# A nanobody against a BrnT family toxin: reading the interface

The chemical problem at this site is that acidic and greasy side chains sit side by side, spread over strands, loops and helix ends. A binder has to cover nonpolar surface without stranding a carboxylate or backbone group that would otherwise hydrogen-bond to water. The target is a bacterial BrnT family toxin, and the binder is a 125-residue nanobody.

Target sequence: MHILLLVRFEWDKTKAASNAKKHGVRFSEAIVALEDEAAVTIEDPDSQGEERFISIGTDDRARVLVTVFACRDDAIRIISSRQASKKERRLYEEQP

Starting nanobody: QVQLVESGGGSVQAGGSLRLSCAASGKTSSIYLMGWFRQAPGKEREGVAALNTIFGRTYYADSVKGRFTVSLDNAKNTVYLQMNSLKPEDTALYYCAAGSVVARNVLRDSRYDYWGQGTQVTVSA

Predicted complex (target, then binder):
């Protein structure tokens, strides 16, 4: 039996709009990539304020996305999301 | 470095319960994956349960689903394994493990960088 923790997602609306225009990725699509069970997640070395993480995962259109987010007490704040480079895609696809 | 110390092992009759604890110390701020493994004599070490501390997701081996529960007390840097309805087949040396990268297949020992020394669990018929 598997118990999943319910996670709430949030973001700045202005940042989401600019991200969609610049990268062609909506933050709602980034959620799917963050929920990818095979996603690779590491801590972002930027240590200012709240910790940030970088996640490489697939969305529902089979794109490999690189998403930056921060953890809050009961929420995940999406900061940016873009398509992975060829090297980042290979890292995701070739993980054991 | 990260140090892990398991406790709570012991002997119990089949059907009983035990709770294992794993206290983490050192540079724990970069630990995002905690796991429990076990090794019975003559067998390969196997993953039992794991916890992704970023999203709070839990993972279990099929052999323990519904009987074992992994949990975390962030304030104490301690992960627990609640083991209910124990069977003789659960007899093993149980290890706590920690990793800094969350990826697929989190019940594989290669995901983990730090390991405790183990605590013995013995379940008699």
């Amino acid at each position: 039996m598997h118990i999943l923790l319910l996670v709430r997602f949030e973001w700045d609306k202005t940042k989401a709009a600019s991200n969609a225009k610049k990268h062609g990725v909506r933050f709602s699509e980034a959620i799917v990539a963050l929920e990818d069970e095979a996603a690779v997640t590491i801590e972002d070395p930027d240590s200012q304020g709240e910790e940030r993480f970088i996640s490489i995962g697939t969305d529902d259109r089979a794109r490999v996305l690189v998403t930056v987010f921060a953890c809050r007490d009961d929420a995940i704040r999406i900061i940016s999301s873009r398509q992975a480079s060829k090297k980042e895609r290979r890292l995701y696809e070739e993980q054991p | 470095q990260v140090q892990l110390v398991e406790s709570g092992g012991g002997s119990v009759q089949a059907g009983g319960s035990l709770r294992l604890s794993c206290a983490a110390s050192g540079k724990t701020s970069s630990i995002y994956l905690m796991g429990w493994f076990r090794q019975a004599p003559g067998k390969e070490r196997e993953g039992v349960a794991a916890l992704n501390t970023i999203f709070g997701r839990t993972y279990y081996a099929d052999s323990v689903k519904g009987r074992f529960t992994v949990s975390l007390d962030n304030a104490k840097n301690t992960v627990y394994l609640q083991m209910n309805s124990l069977k003789p087949e659960d007899t093993a040396l149980y290890y706590c493990a920690a990793g800094s990268v969350v990826a697929r297949n989190v019940l594989r020992d290669s995901r983990y960088d730090y390991w405790g020394q183990g605590t013995q669990v013995t379940v008699s018929a």

All structures and outcomes here come from computer predictions evaluated at the interface, with nothing measured. Numbering runs sequentially along each chain, not by an antibody scheme. Toxin residues are always marked "target", and all others belong to the nanobody. Each candidate is built on and compared with the baseline, the best design so far.

## CDR1 and CDR2 facing the target's strands

The first candidate carries N52->K in CDR2, where the asparagine has no steady target contact. It ranks lower, and the starting design remains the baseline. The model finds no reliable binding pose, so there are no contacts to explain the drop.

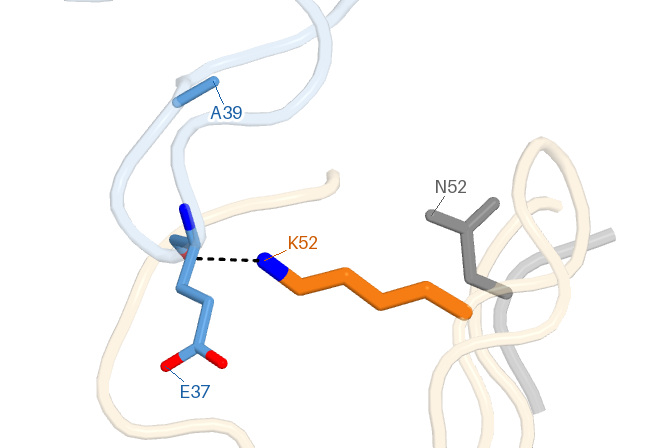
N52->K near target E37 and A39, with the old side chain in gray, the new one in orange and target residues in blue. Only one of the repeated predictions is pictured each time, with dashes for its possible hydrogen bonds; a bond that most other predictions lack is treated as absent in the text.

Next, N52->K comes with Y32->L and M34->V in CDR1. Y32 hydrogen-bonds to target E43 and E51 and rests against target E43 and F53, while M34, like N52, has no steady partner. This combination ranks higher and becomes the baseline.

L32 lies against target T41, I42 and F53, K52 hydrogen-bonds to the backbone of target E37, and V34 stays out of contact. S29 gains a bond to target E51, while I54 and F55 give up some packing. Leucine may suit this largely nonpolar patch better than tyrosine, but the credit belongs to the set. The lysine evidently depends on context, since it loses ground alone.

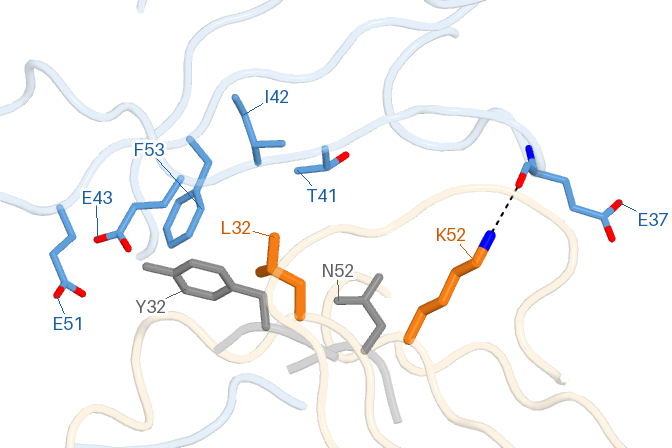
Y32->L and N52->K with target E37, T41, I42, E43, E51 and F53.

S29->N, F55->Y and V102->I arrive together. S29 touches target M1 and bonds to target E51, F55 sits among target V7, F9, L34, E35 and I76, and V102 pairs backbone to backbone with target T41. The ranking is about level, so the baseline stays. N29 and I102 keep those hydrogen bonds and add packing on the same partners, but Y55 retains only target I76. Gains and losses may cancel, with the hydroxyl plausibly awkward in so greasy a patch.

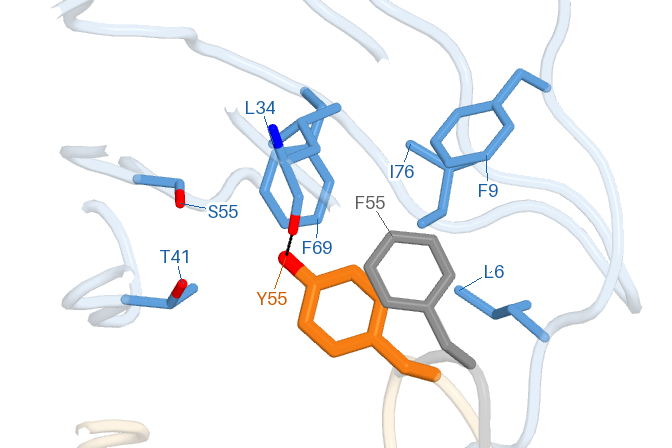
F55->Y among target residues including F9, L34, F69 and I76.

L32->M replaces the leucine lying on target T41, I42 and F53. The modelled interface deteriorates, and leucine is retained. M32 reaches target F53 and F69 but leaves target T41 and I42, suggesting that a compact, branched side chain covers this spot better than a long, flexible one.

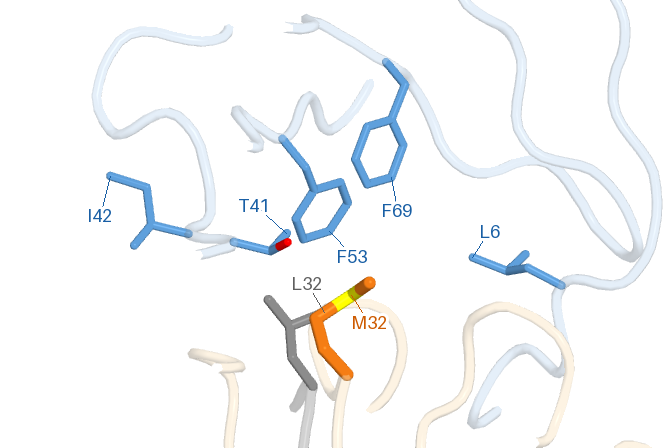
L32->M beside target T41, I42, F53 and F69.

## CDR3 at the target's tail, CDR2 on the nonpolar patch

R111->Y changes a CDR3 arginine that hydrogen-bonds to the backbone of target P96, the C-terminal residue. The rank hardly moves, and the mutation is not kept. Y111 only grazes the proline, so the arginine's bond appears dispensable, or offset by small shifts elsewhere.

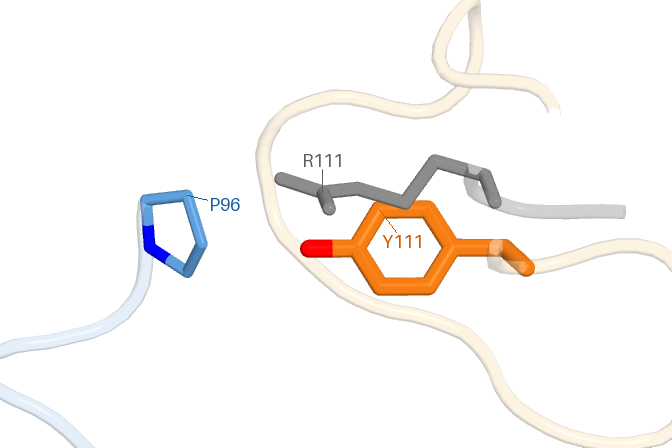
R111->Y next to target P96.

F55->M swaps the ring nestled among target V7, F9, L34, E35 and I76 for a flexible thioether. Predicted affinity is higher, making this the new baseline. M55 keeps the nonpolar partners and releases target E35. Nearby, I54 gains packing on target F53 and C71, and R57 bonds to the backbone of target E35. Methionine probably adapts to the patch more easily than an aromatic ring, letting its neighbours settle.

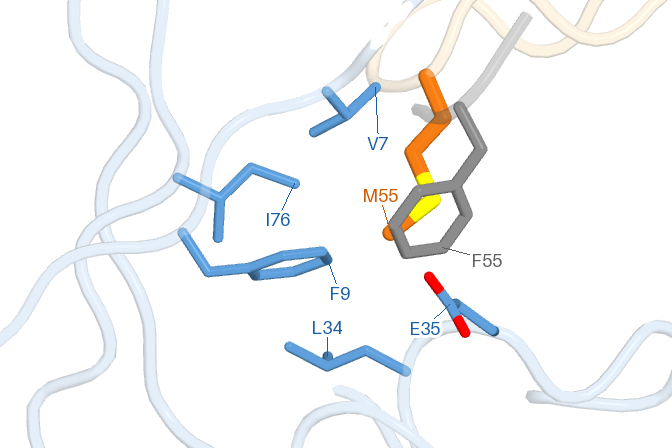
F55->M with target V7, F9, L34, E35 and I76.

Now take S29->R with I54->T. The serine bonds to target E51, and the isoleucine packs against target F53, F69, C71 and I76. The pair underperforms in silico and is dropped. R29 forms a salt bridge with target E51, but T54 holds only target F69 and C71. A likely reading is that an ion pair, which competes with water, cannot repay the lost hydrophobic packing, though neither mutation is tested alone.

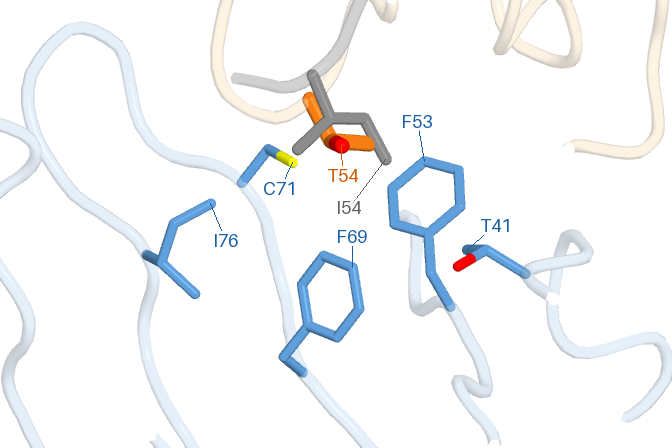
I54->T near target T41, F53, F69, C71 and I76.

A103->G and R108->L both alter lightly engaged CDR3 residues: A103 brushes target A39, V40 and Q95, and R108 brushes target P96. The modelled interface improves, and both are carried forward. The new residues also make only glancing contact, but R104 gains a bond to the backbone of target P96 and R111 one to target Q95. Glycine's small size and backbone freedom may help the loop seat itself, although the leucine could equally be responsible.

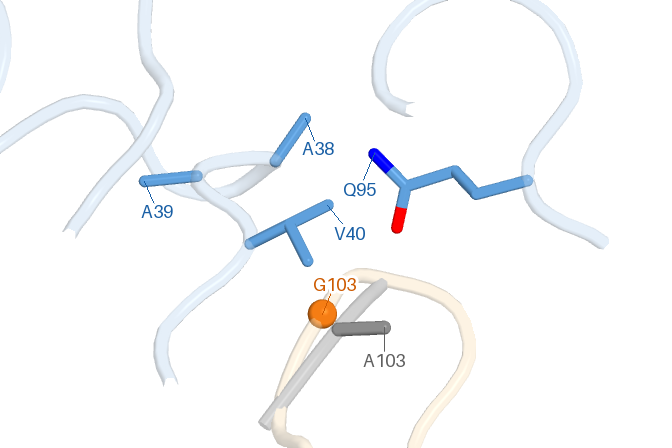
A103->G alongside target A38, A39, V40 and Q95.

Another candidate combines I31->E, Y59->H and G103->D. I31 rests on target M1, Y59 hydrogen-bonds to target E37, and G103 skims target E37 through V40 and Q95. It ranks worse, leaving the baseline in place. E31 and H59 have no steady partners, D103 makes only faint contact, and R111 loses its bond to target Q95. Lost contacts and added negative charge near an acidic surface are both plausible causes.

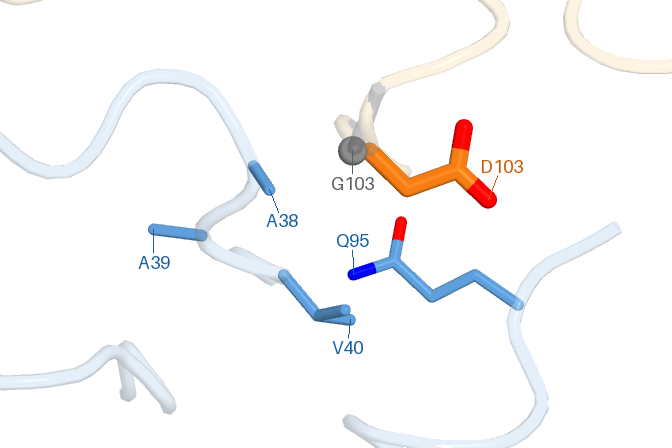
G103->D alongside target A38, A39, V40 and Q95.

S100->K puts a positive charge where serine just grazes target T41, I42 and E43. Predicted affinity is essentially unchanged, so serine stays. K100 forms no salt bridge with target E43, and a charge without a partner seems to add little.

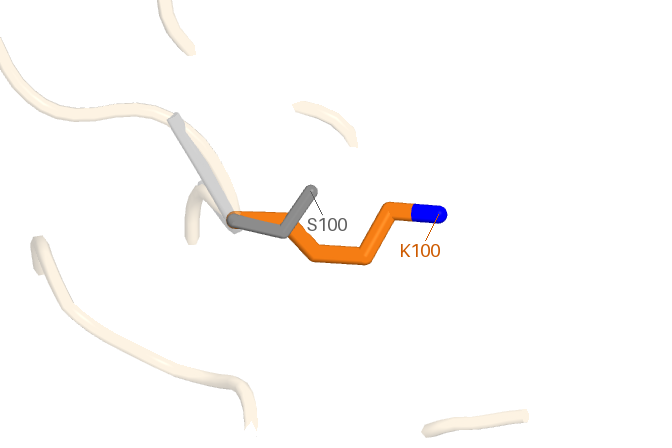
S100->K, with no target residue near enough to be drawn.

R111->W replaces the arginine, which at this stage bonds to target Q95. This candidate outperforms the baseline in silico and takes its place. W111 packs against target Q95 and P96, and L108 now settles on the proline too. The broad indole probably covers the tail in a way that the smaller tyrosine does not, although tyrosine was tried on an earlier baseline.

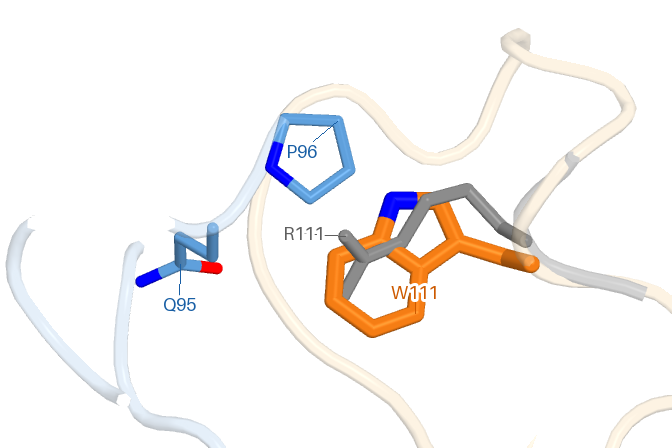
R111->W against target Q95 and P96.

## The N-terminal segment and the central loop contacts

G56->T adds a side chain to a CDR2 glycine that has only passing contact with target I3. The result is roughly a tie, and glycine is retained. T56 packs on target I3 and L5 and hydrogen-bonds to the backbone of target L4, while T53 and N74 also bond to the target's N-terminal backbone. These extra contacts do not explain the flat outcome, though pinning down a possibly mobile terminus may carry a cost.

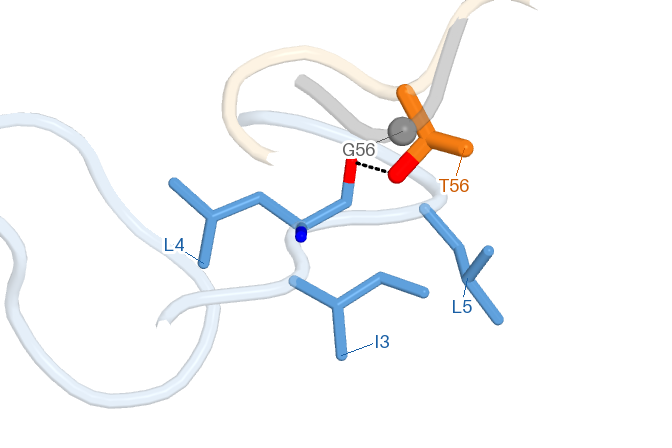
G56->T beside target I3, L4 and L5.

K52->I is paired with G103->E. The lysine bonds to the backbone of target E37, and the glycine lies lightly along target E37 through V40 and Q95. The candidate ranks far lower and is discarded. No dependable pose emerges, so any reason is speculative: isoleucine cannot make the lysine's side-chain bond, and glutamate brings bulk and charge to what may be a tight space.

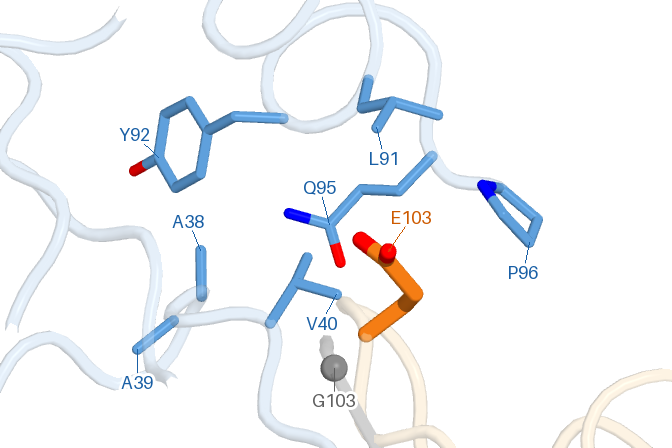
G103->E laid onto the baseline's pose, near target residues including A38, A39, V40 and Q95.

Y59->L, V102->L and R104->H are tried as a set. Y59 bonds to and packs on target E37, and V102 does both with target T41. R104 lies against target A38 and Q95 and bonds to the backbone of target Q95 and P96. Predicted affinity is lower, and none of them is kept.

L102 preserves the valine's contacts, but L59 loses target E37. H104 keeps its own backbone bond to target Q95 yet no longer reaches the tail's backbone, and N105 lets go of target P96. That points toward positions 59 and 104, without separating them.

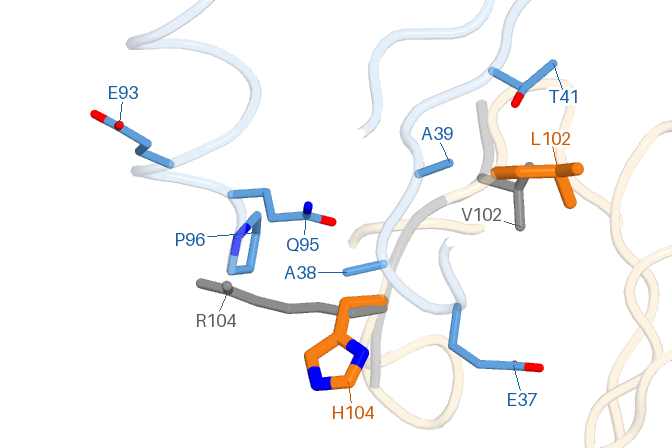
R104->H and V102->L with target residues including A38, T41, Q95 and P96.

V34->L enlarges a CDR1 residue that scarcely meets target M1. It ranks about the same, and the baseline keeps valine. L34 has no steady target contact, consistent with a position that mainly supports the nanobody's own fold.

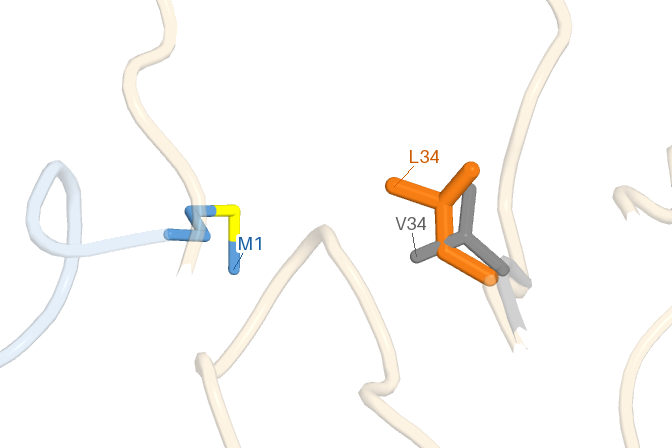
V34->L with target M1.

T28->L, I54->R and Y59->F come next. T28 grazes target M1, I54 packs on target F53, F69 and C71, and Y59 holds target E37. The modelled interface deteriorates, so the baseline stands. L28 remains peripheral. R54 gains a bond to the backbone of target H2 but loses target F69, and F59, lacking the hydroxyl, is left just brushing target E37. Either a charge in the nonpolar patch or the missing hydrogen bond could account for the decline.

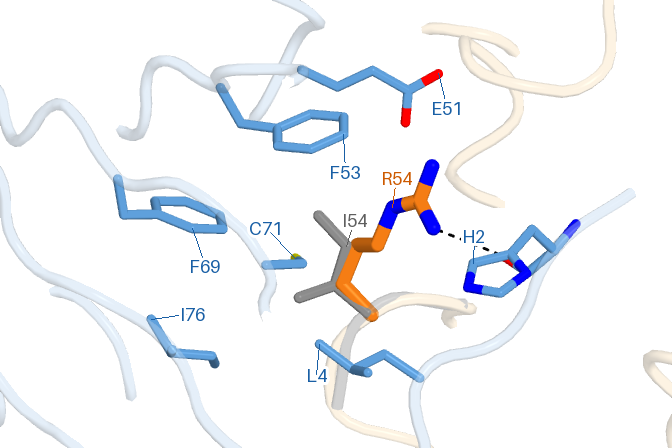
I54->R among target residues including H2, F53, F69 and C71.

L32->D puts a carboxylate in place of the leucine covering target T41, I42 and F53. This mutation underperforms in silico and is set aside. D32 touches only target F53, while S29 loses its bond to target E51 and V102 its packing on target T41. As with methionine, coverage of target T41 and I42 disappears, and repulsion from the nearby glutamates may add to the cost.

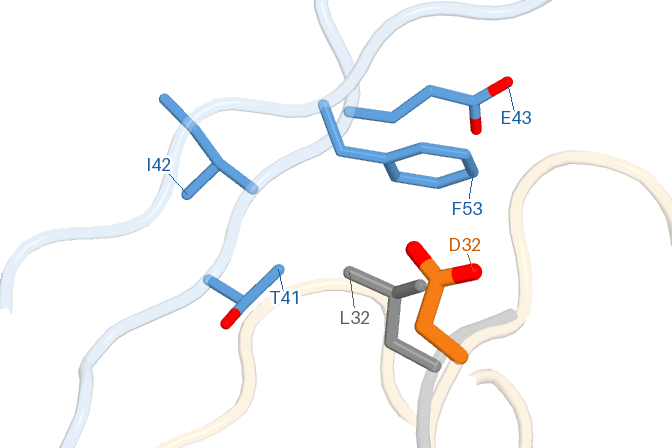
L32->D beside target T41, I42, E43 and F53.

T28->A and G103->T change two residues with only light contacts, the first to target M1 and the second to target E37 through V40 and Q95. The pair ranks far worse, and the baseline holds. A28 still grazes target M1. T103 gains a bond to target Q95, but Y59, L108 and W111 lose packing on target E37, P96 and Q95, respectively. A branched residue at 103 may push the loop out of place. Every candidate replacing this glycine ranks lower, though each carries other mutations too.

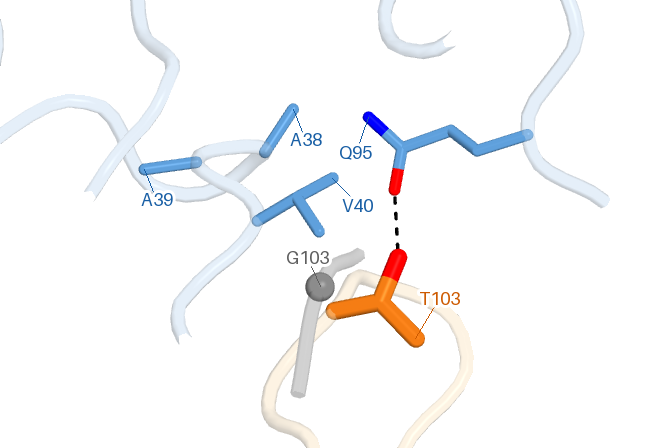
G103->T alongside target A38, A39, V40 and Q95.

## The assembled interface

The best design overall is the baseline established by R111->W, which also carries Y32->L, M34->V, N52->K, F55->M, A103->G and R108->L. It ranks far higher than the start, and its interface is predicted with confidence.

Final nanobody: QVQLVESGGGSVQAGGSLRLSCAASGKTSSILLVGWFRQAPGKEREGVAALKTIMGRTYYADSVKGRFTVSLDNAKNTVYLQMNSLKPEDTALYYCAAGSVVGRNVLLDSWYDYWGQGTQVTVSA

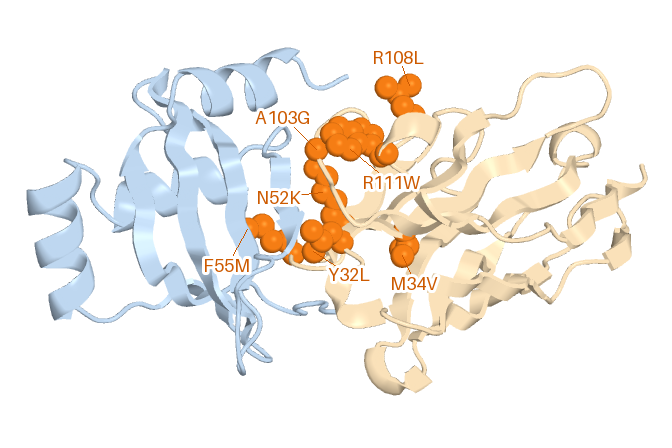
The whole final complex, with the target in pale blue, the nanobody in pale orange and side chains that differ from the start as orange spheres.

The predictions favor well-fitted nonpolar side chains at the core: leucine at 32 over target T41, I42 and F53, isoleucine at 54 against target F53, F69 and C71, and methionine at 55 among target F9, L34 and I76. At the tail, they favor tryptophan at 111 over target Q95 and P96, with L108 beside it.

Polar contacts frame that core. K52, R57 and Y59 gather around target E37, V102 pairs with the backbone of target T41, and R104 and N105 hold the tail's backbone. Support for these, and for glycine at 103, is less direct, because none is shown to help on its own.

The predictions argue against acidic residues at 32 and probably at 31 and 103, polar replacements at 54, bulk at 103, and removing the hydroxyl at 59. Extra contacts with the target's N-terminus, or a charge with no partner, bring no modelled gain.